Fitting a nanobody to an anti-sigma factor

This site on an anti-sigma regulatory factor (a Ser/Thr protein kinase) from Streptosporangiaceae sets greasy side chains beside arginines and exposed backbone. A nanobody must cover the nonpolar surface while giving buried polar groups a partner in place of water. All structures and outcomes here are computed, and none has been checked by experiment.

Target: MPSWRMSRYFLGRPASVTEARRFVTVFLGGWPIVPTAELIVSELSTNAIRHSASGRFGGRFAVSIQAEPDRVWLGVVDQGGPHVPAVMHDCAHLDEHDDESGRGLLLVSCLADSWGVSGDVAGRTVWALLKVTPTLAAPATAPVTAMLGVASCR

Starting nanobody: QVQLQESGGGVVGPGGSLRLACAFSGRTFSTYVMAWFRQTPGEERDFVAAINSDGSKTSYGDFVEGRFTITRDNAKNTVNLQMNFLKPEDTADYYCAAFAYGGEFDAHEYWGQGTQVTVSS

Predicted structure:
Amino acid sequence: MPSWRMSRYFLGRPASVTEARRFVTVFLGGWPIVPTAELIVSELSTNAIRHSASGRFGGRFAVSIQAEPDRVWLGVVDQGGPHVPAVMHDCAHLDEHDDESGRGLLLVSCLADSWGVSGDVAGRTVWALLKVTPTLAAPATAPVTAMLGVASCR
Amino acid sequence: QVQLQESGGGVVGPGGSLRLACAFSGRTFSTYVMAWFRQTPGEERDFVAAINSDGSKTSYGDFVEGRFTITRDNAKNTVNLQMNFLKPEDTADYYCAAFAYGGEFDAHEYWGQGTQVTVSS
């Protein structure tokens, strides 16, 4: 399947979260999952800044996009550190002990079709996959007769 | 098949200006997101700027610091990068790229061959 991919670096500062959303919107503007992608990249970028070496003086993070006809992969690459990204799996036990990264990753886990973490203390990628249900194949925009194979209309 | 041809590179002193152009052909230009990247030998390609299909939204790399402006002309099938207040660290090969706006067609990114910008101090 044809695809494209790209990535860019951002300075590890709070202002970069807005710029990361803008970057995603420029490239994915025609995709139905844009609002979800904006929210995911915002959470992942915030986590990179707050909870990894990306947020230290001179730190950076990267946002990567891989677009395929029926899916988009979003990744945030950080500069690592001792904090291991983890989802708060027990939402009923919402303690002050949970860090904000766990709340953001819980949101990502609810919004993404799948997500994961790779890498180690030297740098990690936190990624999300968004499947695009093809509205191009959706019968809602086509006449019902077209869906039924209206070769008889010839 | 999309073809991209950059032009406008050259040598300029610090603080100078250059205007890069990228000519697009082979498909419907107004359905593509257009971008500029730059690369120095031995380093990874660095994001410079992007502009969406109708020109209403833009994004810039951090190092741009307001010095560059991306524009497009859908009637002429061109994208331009106006570069002002150039610094020696802006020296690189600059590449035009095109990215398909979702859909059923070819989703490959397309790249030009690049144009060299040299800012000598």

Numbering runs sequentially along each chain, without an antibody scheme. At the outset, the binder's V33, F47, A50 and N52 lie against a target helix carrying V26 and F27, while its CDR3 loop meets the strand around the target's W4. Every mutation is in the binder, and each design is compared with its parent, the best design so far.

1. Which is predicted to bind more tightly, the starting nanobody or a design with S59T, Y101M, G103T and H108Y? The new design, which becomes the parent. In CDR2, S59 touches only the target's V26, whereas T59 also packs against R22 and F23 and hydrogen-bonds to R8. In CDR3, M101 and Y108 give up hydrogen bonds to the backbone of the target's G30 and S3. Threonine's extra methyl group plausibly helps, though no mutation is tested alone.

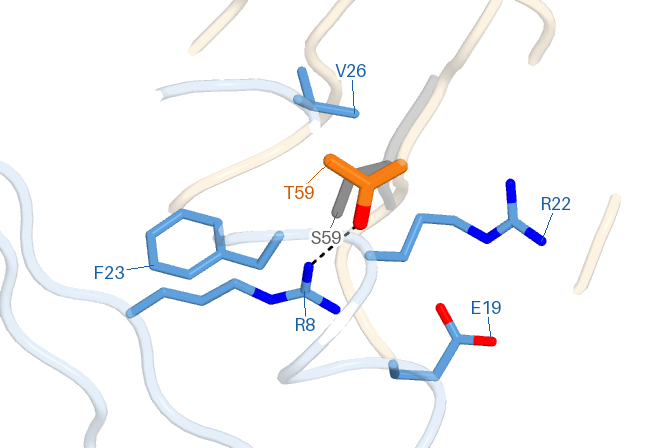
S59T, with the old side chain in gray, the new one in orange, and the target's R8, E19, R22, F23 and V26 in blue. Each close-up shows one of several predicted models, with close polar atoms joined by dashes; the discussion ignores those that don't recur across predictions.

2. If you try V33D, T58I and M101N, what should the model predict for binding? A large decline, with a different pose. V33 in CDR1 covers the target's V26 and F27; D33 retains only F27, and N101 loses methionine's contact with the target's G29. Pressing a carboxylate against this nonpolar patch is a likely cost.

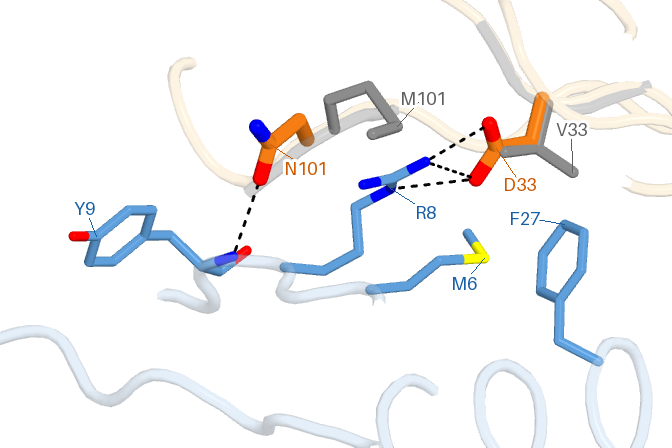
M101N and V33D near the target's M6, R8, Y9 and F27, with the parent laid onto the new pose.

3. Is the modelled complex favoured or disfavoured by T59S, D106N, Y108L and E109D? Disfavoured. S59 still bonds to the target's R8 but stops packing on the helix, and the shorter D109 loses glutamate's hydrogen bond to the backbone of the target's R5. A new salt bridge from the binder's D62 to R8 apparently does not compensate.

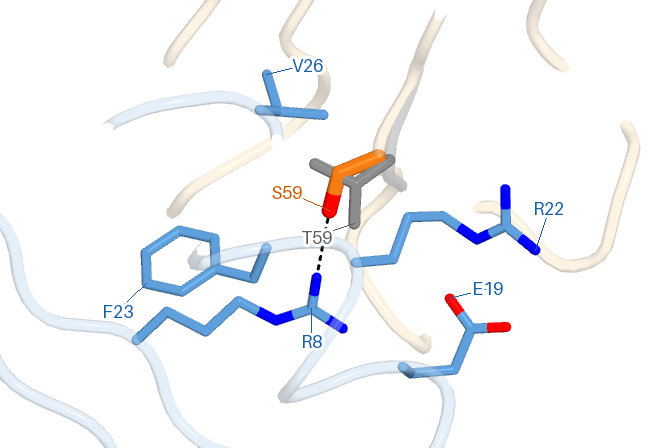
T59S beside the target's R8, R22, F23 and V26.

4. Between the parent and a design with A35T and A100K, which has the stronger predicted binding? Neither, so the parent stays. T35 rests more fully on the target's F27 than alanine does. Position 100 bonds to the target's W4 through its backbone, which lysine supplies just as alanine does.

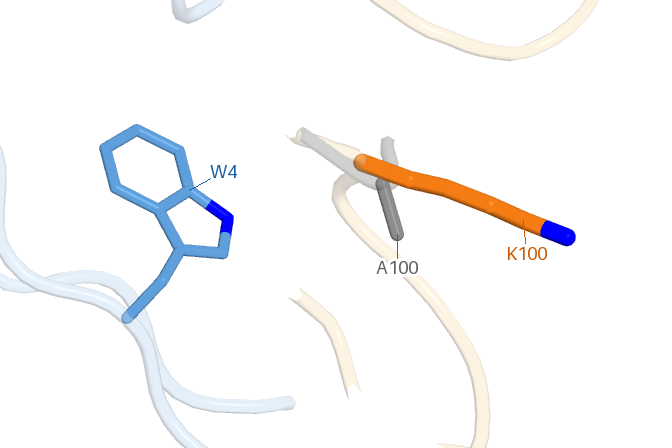
A100K beside the target's W4.

5. What would you expect the model to make of T59S, M101T, D106K and Y108W? Essentially no change. S59 again keeps its bond to the target's R8 and sheds the helix packing, T101 leaves the target's G29, and W108 takes over tyrosine's contact with P2. Serine at 59 can therefore be tolerated, and may not alone explain the decline in design 3.

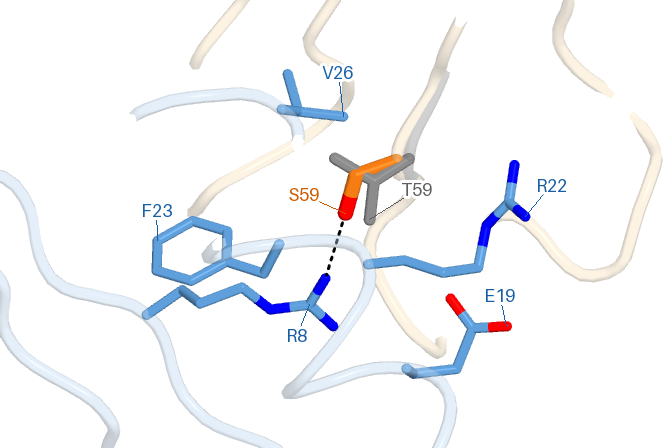
T59S with the target's R8, R22, F23 and V26.

6. Do F99L and G102V favour or disfavour the predicted complex? They strongly disfavour it. L99 touches the same target residues as phenylalanine, W4, M6 and F27, while V102 loses glycine's faint contact with the target's W31 and P69. The contacts explain little here, though a branched valine might distort CDR3 where glycine leaves it free.

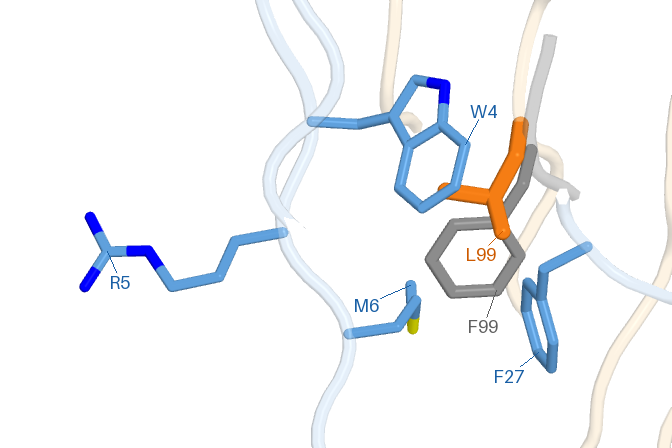
F99L among the target's W4, R5, M6 and F27.

7. Which is expected to hold the target better, the parent or a design with V33K, I51L, T58M and E109M? The parent, by far. The new design finds no reliable placement, so its contacts cannot be read. Lysine would put a long, charged chain where valine meets the target's V26 and F27, and methionine cannot reproduce E109's hydrogen bond to the target's R5.

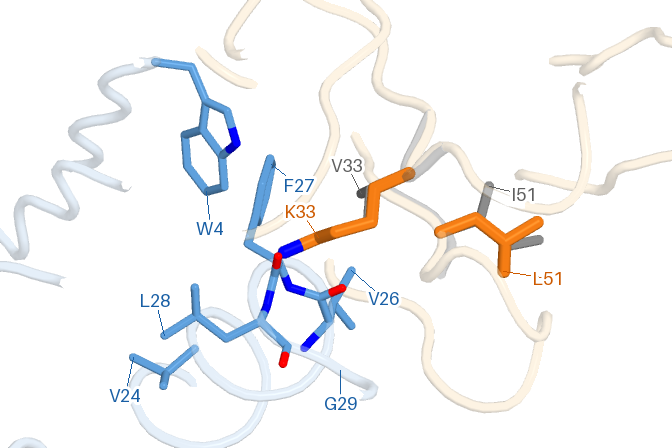
V33K and I51L laid onto the parent's pose, near the target's V26, F27 and G29.

8. Suppose you make K57D, T59S, A100I and T103P: what happens to predicted binding? Very little. K57 only grazes the helix, whereas D57 forms a salt bridge with the target's R22, and P103 gains contact with the target's W31. Meanwhile the binder's S59 and E109 lack the parent's hydrogen bonds to R8 and R5. Gains and losses may cancel.

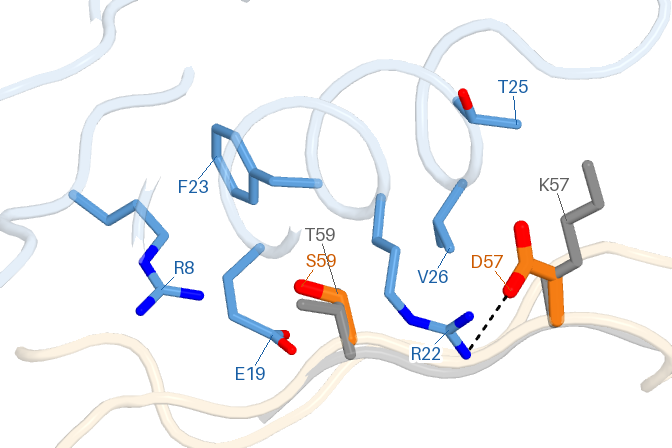
T59S and K57D beside the target's R8, R22, T25 and V26.

9. Is computed complex formation helped or hindered by F99L with A107F? Neither. L99 again preserves phenylalanine's contacts. Where A107 hardly reaches the target, F107 spreads over P2, W4, W31 and the A67 to P69 stretch, and pairs its backbone with S3 and W4. Either this offsets a cost of leucine, or G102V is the main trouble in design 6.

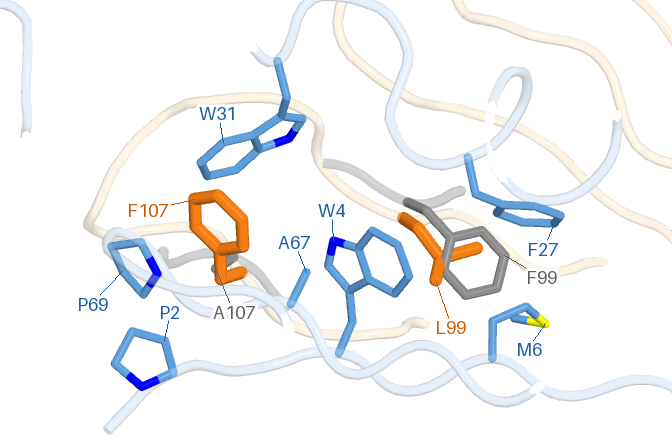
A107F and F99L near the target's W4, M6, F27, W31 and P69.

10. Does the parent or a design with A50T, A100S and E109S bind more tightly in the model? They look equivalent, although the pose differs. T50 keeps alanine's contact with the target's F27, but the serines lose the hydrogen bonds to the target's W4 and R5. The contacts do not explain why the prediction holds up.

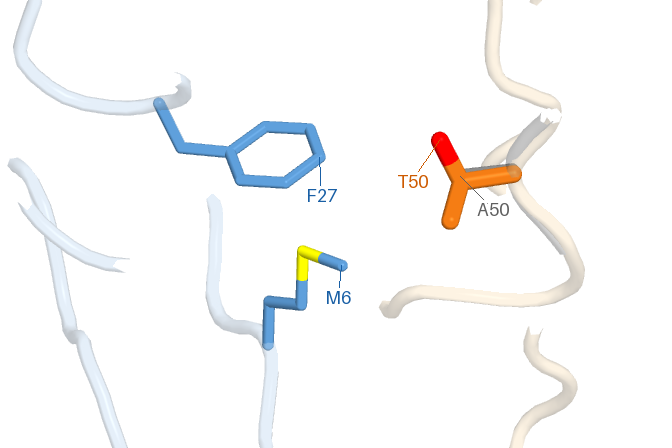
A50T near the target's M6 and F27, with the parent laid onto the new pose.

11. If you introduce K57L and F105Y, what predicted outcome would you anticipate? An improvement, and this design becomes the parent. L57 settles against the target's R22, T25 and V26, where lysine makes only glancing contact. Position 105 has no lasting contact before or after, so leucine is the likelier cause, probably by covering nonpolar surface and removing a positive charge near R22.

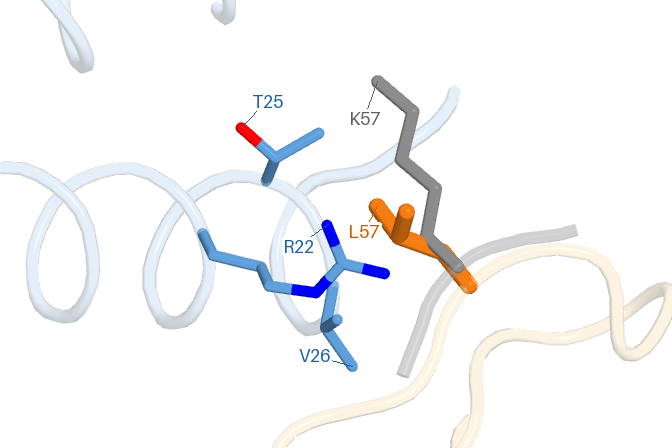
K57L beside the target's R22, T25 and V26.

12. Do G102R, D106L and Y108P work for or against the modelled complex? For it, and all are carried forward in the new parent. Glycine only brushes the target, but R102 lies along W31, V132 and T135 and hydrogen-bonds to the backbone of P69 and T133. D106 has no stable contact, while L106 packs against the target's W4, W31, A67, E68 and P69. P108 loosens tyrosine's hold on the target's P2, but the broader CDR3 footprint seems to outweigh that.

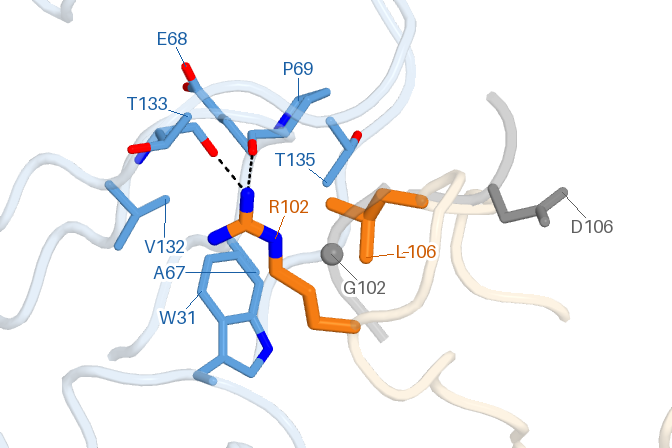
G102R and D106L among the target's W31, A67, E68, P69, V132, T133 and T135.

13. Set a design with T59E and M101T against the parent: which is the tighter predicted binder? The parent, by a wide margin. E59 makes a salt bridge with the target's R8 but abandons R22 and V26. The pose shifts, and the binder's N52, L57 and T58 lose helix contacts too. Since M101T is tolerated in design 5, suspicion falls on glutamate, whose length and charge may not suit this spot.

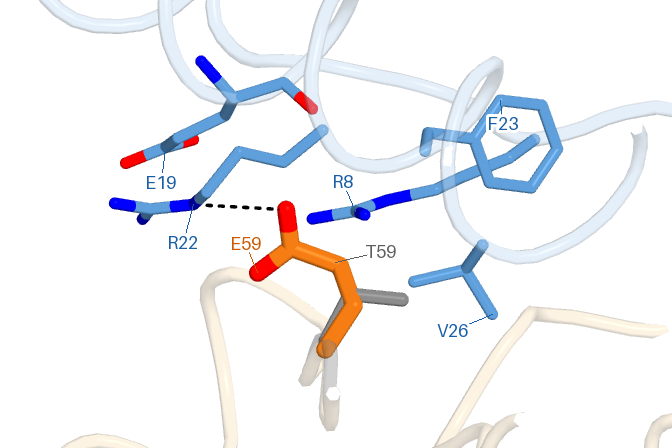
T59E beside the target's R8, E19, R22 and V26.

14. What should happen to computed binding with V33L, A100Y and E109A? It falls sharply, and no dependable pose emerges. The parent uses these positions to meet the target's V26, F27, W4 and R5. Leucine keeps position 33 nonpolar but may be too large, though the bulky tyrosine or the missing glutamate could also be responsible.

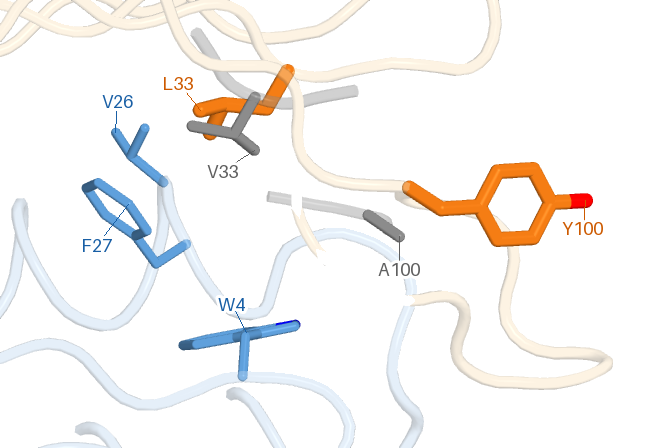
V33L and A100Y near the target's W4, V26 and F27.

15. Is the predicted complex favoured by L57S, E104Q, Y105G and A107V? No, it is heavily disfavoured. S57 loses leucine's packing on the target's R22, T25 and V26. The other mutated positions have little contact to lose, yet the pose moves and the binder's L106 leaves the target's W4 and A67. Lost helix packing and a looser CDR3 could both contribute.

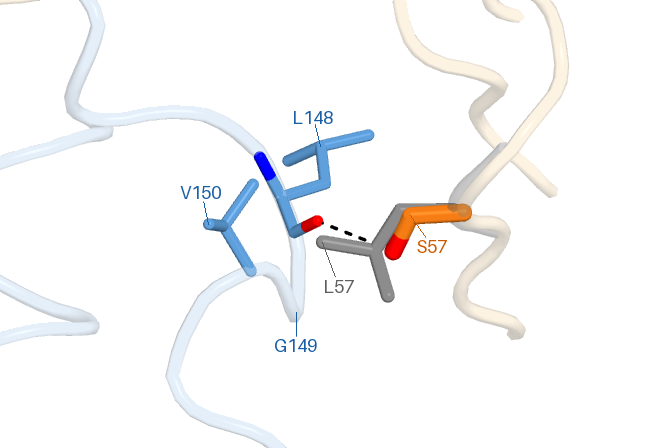
L57S with the target's L148, G149 and V150, and the parent laid onto the new pose.

16. Which binds better in the model, the parent or a design with M101R, R102T, E104G and E109Q? The parent, by a long way. T102 merely skims the target's W31, giving up arginine's packing and hydrogen bonds, and in the shifted pose the binder's L106 loses W4 and W31. Q109 keeps the bond to the target's R5, but new bonds from R101 and G104 to the target's G29, W31 and P69 apparently cannot make up the loss.

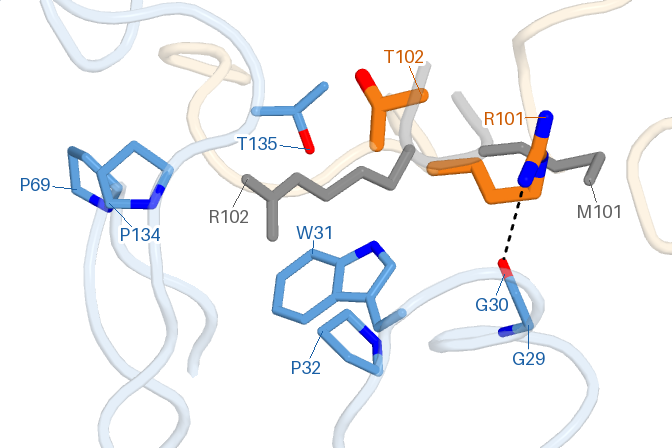
R102T and M101R near the target's G29, W31, P69 and T135.

17. If you try T103E, E104I and E109T, what does the prediction show? Essentially no change. E103 gains packing on the target's W31 and P69, while the binder's R102 loses its hold on W31, P69 and V132, so one neighbour may stand in for the other. I104 remains peripheral, and T109 drops the bond to the target's R5, which again looks dispensable.

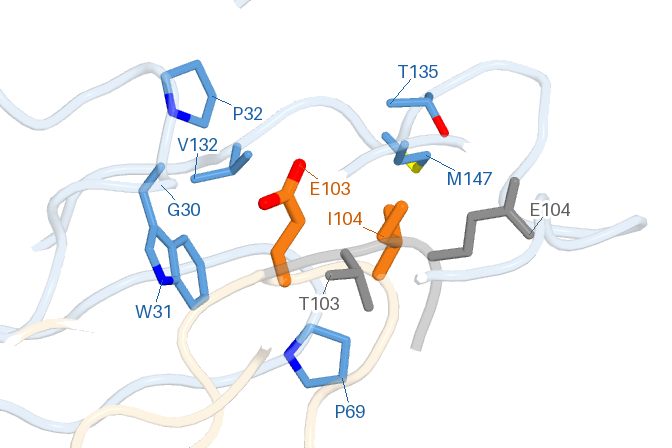
T103E and E104I near the target's W31, P69, V132 and T135, with the parent laid onto the new pose.

18. Do I51E and T59P favour or disfavour the computed complex? They greatly disfavour it. Proline cannot donate threonine's hydrogen bond to the target's R8, and P59 ends up on F27 as the pose shifts. I51 hardly touches the target and probably faces the nanobody's core, so a charge there might unsettle CDR2.

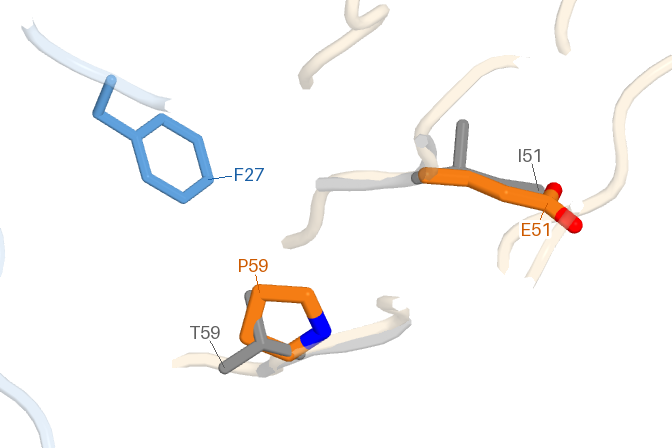
T59P and I51E near the target's F27, with the parent laid onto the new pose.

The best design overall is design 12, which carries K57L, S59T, Y101M, G102R, G103T, F105Y, D106L and H108P. It has a confidently modelled interface and is predicted to bind far better than the start.

Final nanobody: QVQLQESGGGVVGPGGSLRLACAFSGRTFSTYVMAWFRQTPGEERDFVAAINSDGSLTTYGDFVEGRFTITRDNAKNTVNLQMNFLKPEDTADYYCAAFAMRTEYLAPEYWGQGTQVTVSS

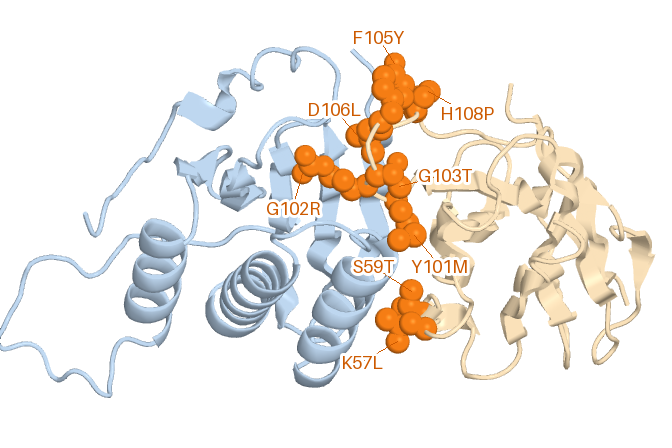
The final complex, with the target in pale blue, the binder in pale orange, and side chains that differ from the start as orange spheres.

On the target's helix, the predictions favour compact, uncharged side chains. The binder's V33 and A50 sit against F27, with leucine at 57 and threonine at 59 along R22 and V26. The binder's F47 and F99 extend this nonpolar cover to the target's M6, while the backbone of its Y60 bonds to R8. Every design that replaces V33 fares much worse in the model, though always alongside other mutations.

In CDR3, the predictions favour a large hydrophobic residue reaching the target's W4, W31 and P69, as L106 does, together with an arginine at 102 that can both pack and bond to backbone. Positions 100, 108 and 109 accept several side chains.

The predictions argue against charge or extra bulk at 33, glutamate or proline at 59, serine at 57, and valine or threonine at 102, although none is tested alone. Designs that add a salt bridge to the target's R8 or R22 show no predicted gain; those that improve all bring broader packing.